Fitting a nanobody to a Leptospira STAS domain

How does a binder grip a surface where greasy side chains lie among charged and polar ones? Burying hydrocarbon pays, but every polar group stripped of water needs a new partner. That is the problem at this site on a STAS domain-containing protein from Leptospira.

The target reads: MNPIQRYERFEIKRNRQSTEVTPLISSFDEVTLDELKSVLALLFYQSNLHVKINLHEIKVLPLPAAMKLISFAFDLRLKNRTLVISGASVSLKKLIQFYRMDKVILVLS

The starting nanobody reads: QLQLVESGGGLVQAGGSMRLSCAASRNVLNYEVGWHRQAPGKQRELVAKIEFLTTSYADSVKGRFTISRDNTKNTVYLQMNSLKVEDTAVYYCAATDYDTEETYWGQGTQVTVSS

Predicted complex (target, then binder):
Amino acid sequence: MNPIQRYERFEIKRNRQSTEVTPLISSFDEVTLDELKSVLALLFYQSNLHVKINLHEIKVLPLPAAMKLISFAFDLRLKNRTLVISGASVSLKKLIQFYRMDKVILVLS
Amino acid sequence: QLQLVESGGGLVQAGGSMRLSCAASRNVLNYEVGWHRQAPGKQRELVAKIEFLTTSYADSVKGRFTISRDNTKNTVYLQMNSLKVEDTAVYYCAATDYDTEETYWGQGTQVTVSS
């Protein structure tokens, strides 16, 4: 049984070898970024699973959110885990490349 | 339905090298892809796997075998160096979808290592 984690701005689903986080909003304001930090800390300490983040609702990825995702990806890699981005639009993928996030994060098509 | 086709097997002398290929019918970035082998009279064993950005190996092949992925060709490779007679087996490619958890198998390719 996969426990349901209730966050106002994020949906969390656990699969066999990964946990998927889906932002339910289109951008990361200050409150959403604070909640993101709490969600990522939970996923890091509660399991050894890979982490997928589904960005299908996200239109804008501000630098503080990008830097948090990069930092989290490095932390996961120390534990032989991967941060995976799914659902990103073409324009968002170009921004991800501009931030060099694809150097440490696996970006799915 | 994912299709997997192995190739690259054959006869090789001990100490030699060989590269196996597992061609997939679509992108496998969201799959755990593994190479398994089965020698005559033995159970099938996992020898190497690649999942997202991480790889792992059976102790018997560490330092000799390398798994890699070419996403532009939808192909996963097994580079086998310093081959031993004990590496003789049919090698199978398997891929498990991370979302559906369904596993797909290839038909296998024979590797024979002669002394």

All structures and outcomes here are computed predictions, and experiments might show something different. Each round makes substitutions in the binding loops (CDR1 to CDR3) of the incumbent, the best design so far.

How does D to H at position 99 fare against the starting design? It is predicted to fare far worse. D99 in CDR3 forms a salt bridge with target K52, and the variant has no reliable placement. A mostly neutral histidine probably cannot replace that attraction.

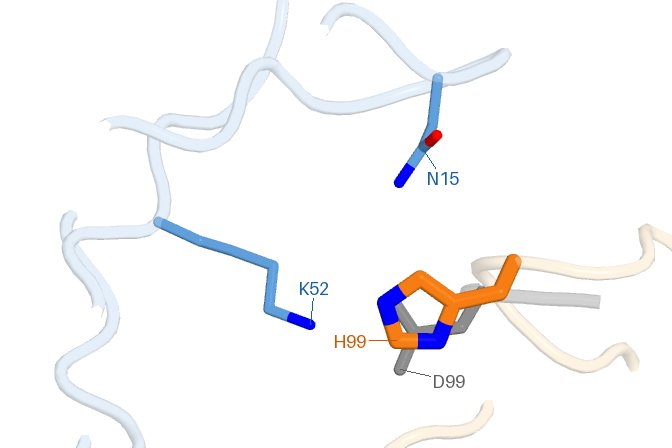
D to H at position 99, overlaid on the earlier pose near target N15 and K52, with the old side chain gray, the new orange and target residues blue. In every panel, a dashed line is a polar contact in that particular model; the text goes by what most predictions agree on, which may be fewer bonds.

With L to G at position 29 and F to T at position 52, would the complex be more or less stable? Much less stable, by prediction. In CDR1, L29 only grazes the target, while F52 in CDR2 rests against target H50, T82, V84 and L106. No convincing pose remains; the lost ring or glycine's flexibility could be responsible.

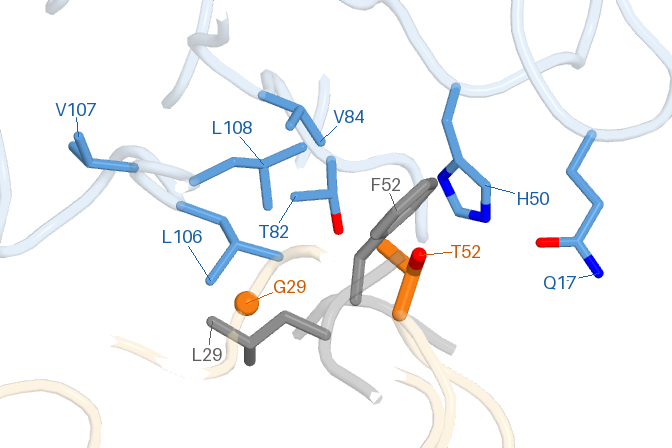
L to G at position 29 and F to T at position 52, near target H50, T82, V84 and L106.

Is L to F at position 53 expected to enhance or reduce affinity? To reduce it sharply. L53 in CDR2 lies against target R77, T82 and L106, its backbone hydrogen-bonding to T82. The variant cannot be placed with confidence, perhaps because the ring fits poorly in this arrangement.

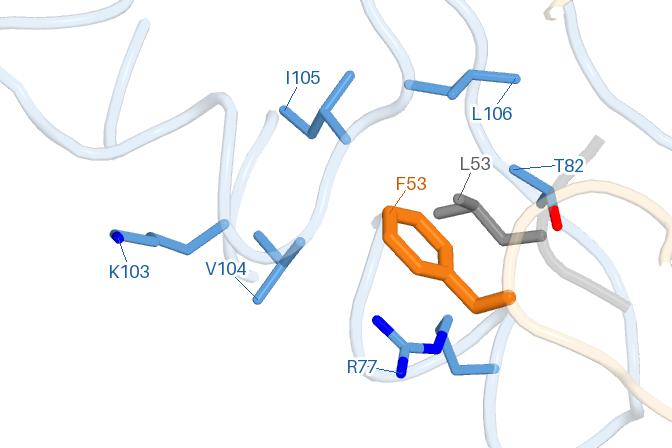
L to F at position 53, near target R77, T82 and L106.

After L to R at position 29, L to F at position 53 and Y to F at position 98, does predicted binding go down? No, it goes up, and this becomes the incumbent. The pose shifts. Where Y98 in CDR3 touched target Q17, F98 covers target H50, T82, V84 and L106 and makes a backbone hydrogen bond to target K52. Binder F53 meets target R77, K103, V104 and I105, while R29 hardly engages. Shedding the hydroxyl may ease burial of the ring at 98, but no substitution can take sole credit.

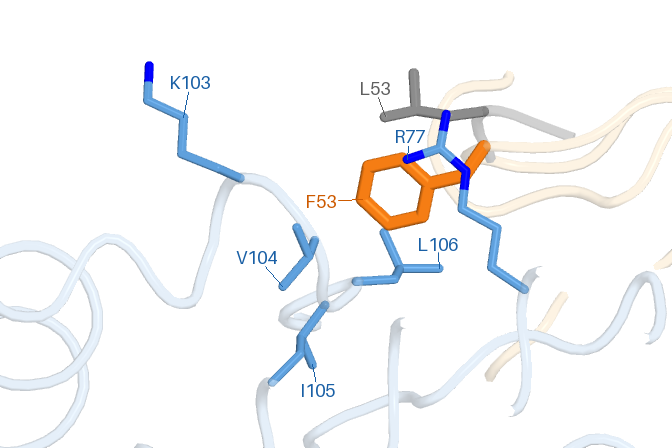
L to F at position 53, with the old binder overlaid on the new pose, near target R77, K103, V104 and I105.

Is E to L at position 32 favourable or unfavourable? Unfavourable, in the model. E32 in CDR1 hydrogen-bonds to target H50, whereas leucine leans on target Q17. Binder F98 also loses its backbone bond. The added packing apparently does not repay the lost polar contacts.

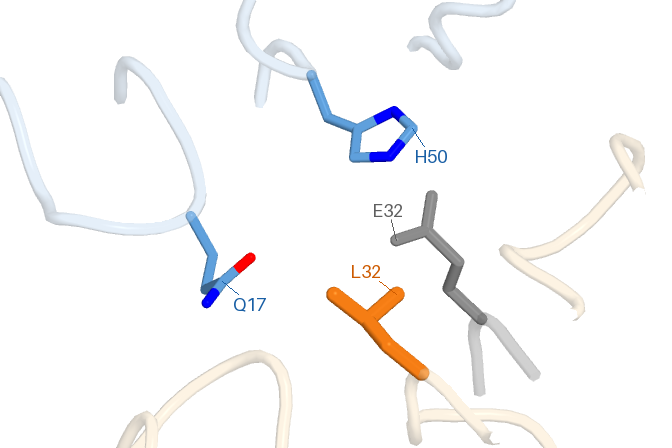
E to L at position 32, near target Q17 and H50.

How do E to H at position 32 and E to S at position 51 fare together? Worse, by prediction. The glutamates hydrogen-bond to target H50 and T82 respectively, and their replacements scarcely reach the target. Binder D99 regains its salt bridge, but that seems insufficient compensation.

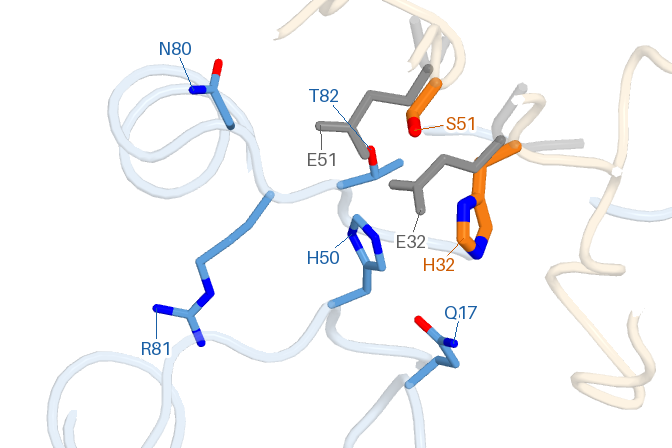
E to H at position 32 and E to S at position 51, near target Q17, H50 and T82.

Would F to L at position 53 make the complex more or less stable? More stable, as modelled, so the reversal is kept. Leucine retains only target R77 and V104, but neighbouring binder F52 gains target T82 and V104, and binder R29 settles against target L106. The smaller side chain may give its neighbour room.

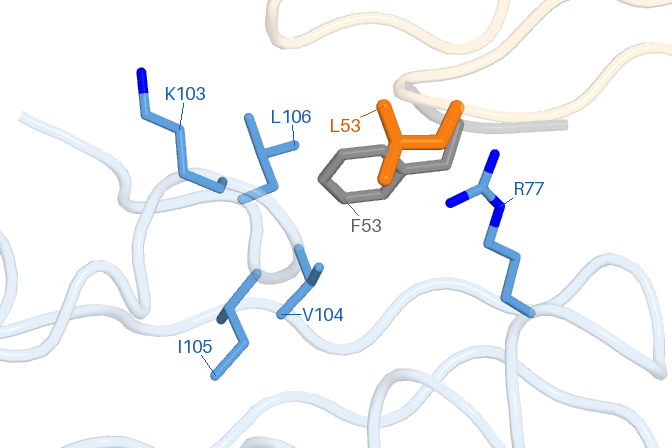
F to L at position 53, near target R77 and V104.

Should we expect E to A at position 32, F to Y at position 52 and L to H at position 53 to enhance or reduce affinity? To reduce it greatly, with no dependable pose. Alanine cannot hydrogen-bond to target H50, and two hydrophobic side chains around target V104 become more polar. Any of these could hurt.

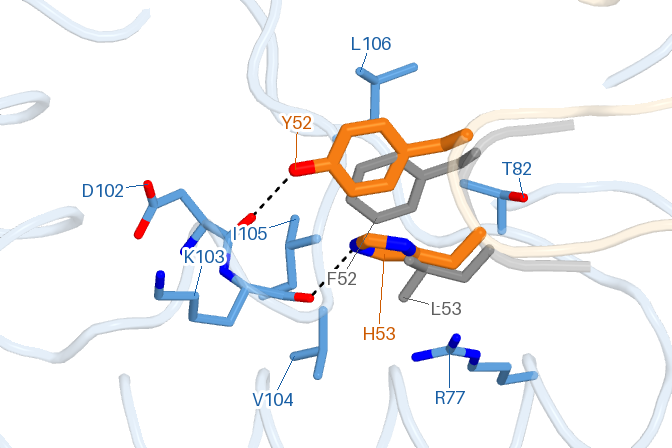
F to Y at position 52 and L to H at position 53, near target R77, T82 and V104.

After F to L at position 52, F to Y at position 98 and E to D at position 101, does predicted binding fall? Yes, steeply. Both binder rings touch target T82 and L106, while E101 in CDR3 hydrogen-bonds to the backbone of target R16, Q17 and S18. Without a trustworthy new pose, we cannot separate disturbed packing from shortened reach.

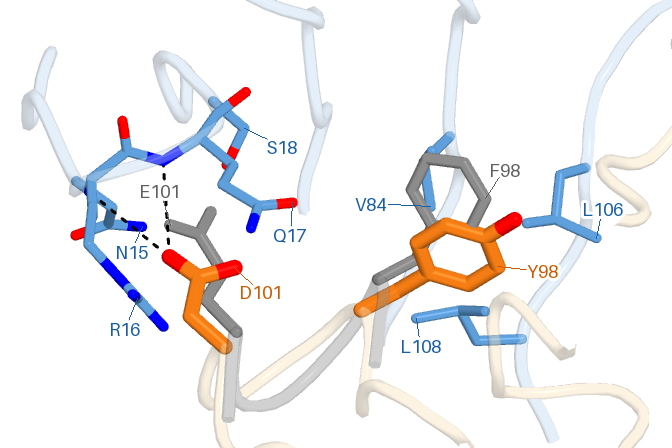
F to Y at position 98 and E to D at position 101, near target R16, Q17, S18 and L106.

Is L to Y at position 53 favourable or unfavourable? It is predicted to be unfavourable. Tyrosine touches target R77 and V104 just as leucine does, so the contacts leave this unexplained.

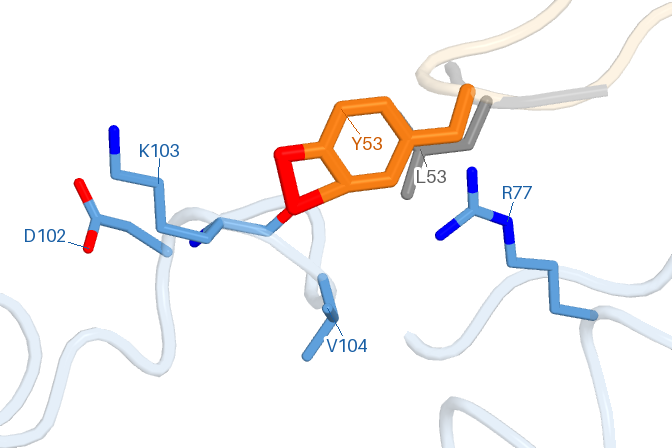
L to Y at position 53, near target R77 and V104.

How does the binder fare with R to Y at position 29, L to F at position 53 and E to Y at position 101? Far worse, in the calculation. Rings replace the side chains meeting target L106, V104 and the stretch from R16 to S18, and no clear pose emerges. Added bulk or lost hydrogen bonds might be the cause.

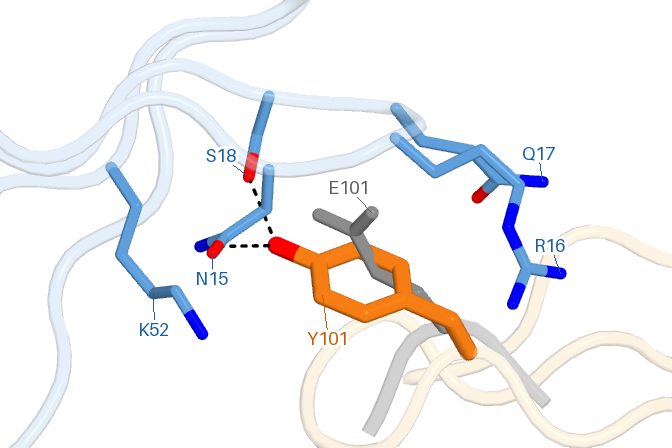
E to Y at position 101, near target R16, Q17 and S18.

With L to F at position 53 and E to D at position 101, would the complex be more or less stable? About equally stable, by prediction, so the incumbent stays. Binder F53 adds target K103, I105 and L106, but binder F52 loses packing. D101 trades the backbone bonds for a hydrogen bond to target N15 and a salt bridge with target K52, while approaching the like charge of target E20. Gains and losses seem to cancel.

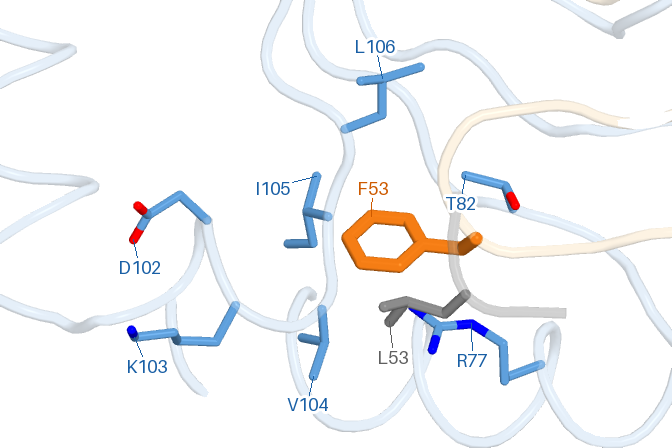
L to F at position 53, near target R77, K103, I105 and L106.

Are E to K at position 51, L to D at position 53 and D to V at position 99 expected to enhance or reduce affinity? To reduce it severely. The original residues meet target H50, V104 and L108 respectively, and the variant finds no credible placement. Reversing one charge, adding another at a packing site and removing a third could each be costly.

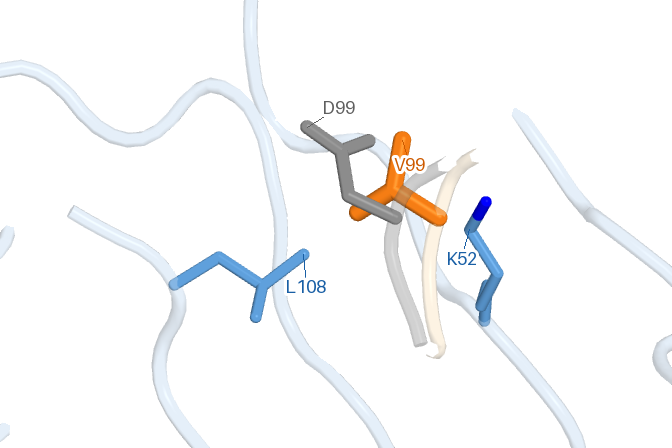
D to V at position 99, overlaid on the earlier pose, near target K52 and L108.

After L to Q at position 53, F to Y at position 98 and E to Y at position 101, does modelled binding drop? Yes, a long way. Binder Q53 exchanges packing for hydrogen bonds to target R77 and K103, Y98 loses target T82, and Y101 hydrogen-bonds to target N15, S18 and K52. Such bonds compete with water and may not repay lost hydrophobic contact.

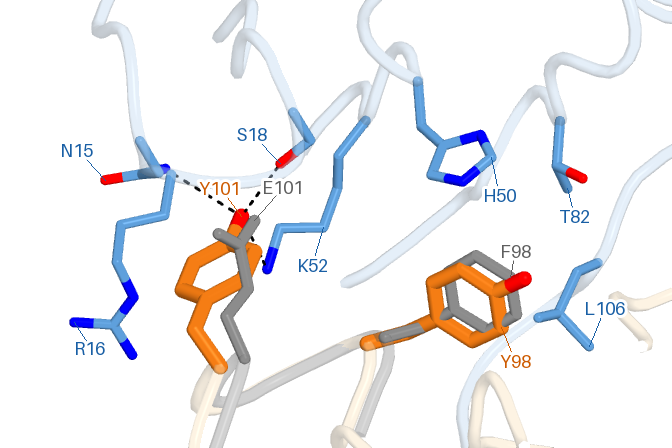
F to Y at position 98 and E to Y at position 101, near target N15, H50, K52 and L106.

Are R to F at position 29 and F to L at position 98 favourable or unfavourable? Strongly unfavourable, as computed, leaving the pose uncertain. Both original residues touch target L106. Leucine may underfill the patch that binder F98 covers, though position 29 could share the blame.

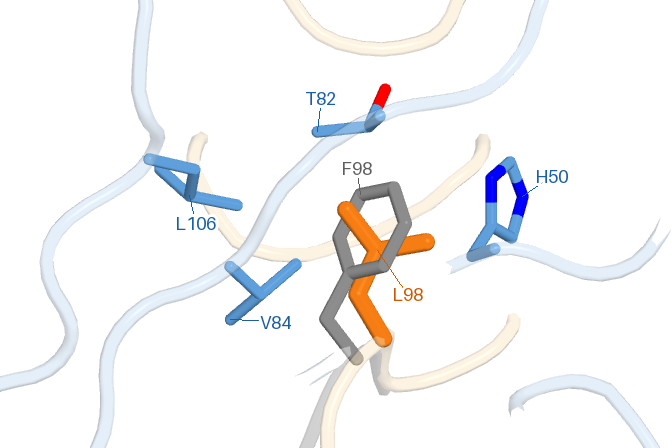
F to L at position 98, overlaid on the earlier pose, near target H50, T82, V84 and L106.

How do L to F at position 53 and T to D at position 96 fare? Better, by prediction, and both are kept. In CDR3, D96 preserves threonine's contact with target Q17 and adds a salt bridge with target R16. Binder F53 extends from target R77 and V104 onto K103, I105 and L106. Only D96 distinguishes this design from the fourth round's, which it surpasses, so the new charge pair plausibly supplies the gain.

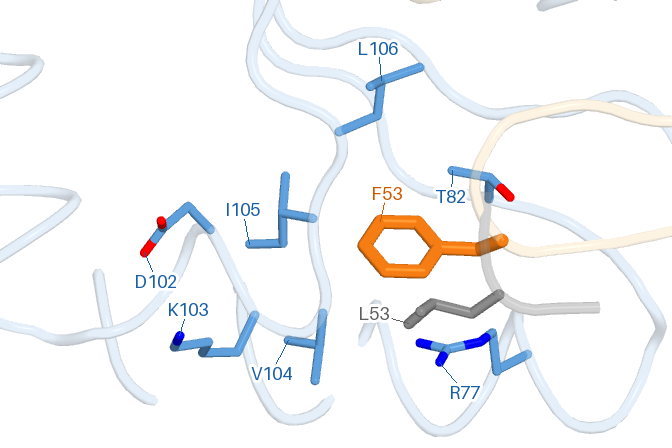
L to F at position 53, near target R77 and K103 through L106.

This last design is the best overall, predicted to bind far better than the start, with moderate confidence in its interface. It carries R29, F53, D96 and F98, and reads: QLQLVESGGGLVQAGGSMRLSCAASRNVRNYEVGWHRQAPGKQRELVAKIEFFTTSYADSVKGRFTISRDNTKNTVYLQMNSLKVEDTAVYYCAADDFDTEETYWGQGTQVTVSS

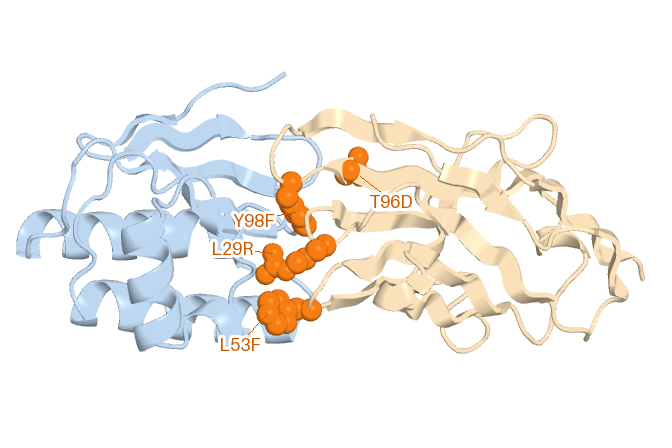
The final complex, with the target pale blue, the binder pale orange and side chains that differ from the start as orange spheres.

So what does this target want? The predictions favour a hydrophobic centre: phenylalanine at binder position 98 over target H50, V84 and L106, phenylalanine at 52 beside target L106, and leucine or phenylanaline at 53, depending on context, against target R77 and V104. Around it they favour acidic partners: binder E32 for target H50, E51 for target T82, D96 for target R16, and E101 for target N15 and K52. They disfavour tyrosine at 53 and leucine at 32, and they argue against replacing D99 or making the centre more polar, although much of that evidence comes from combined substitutions.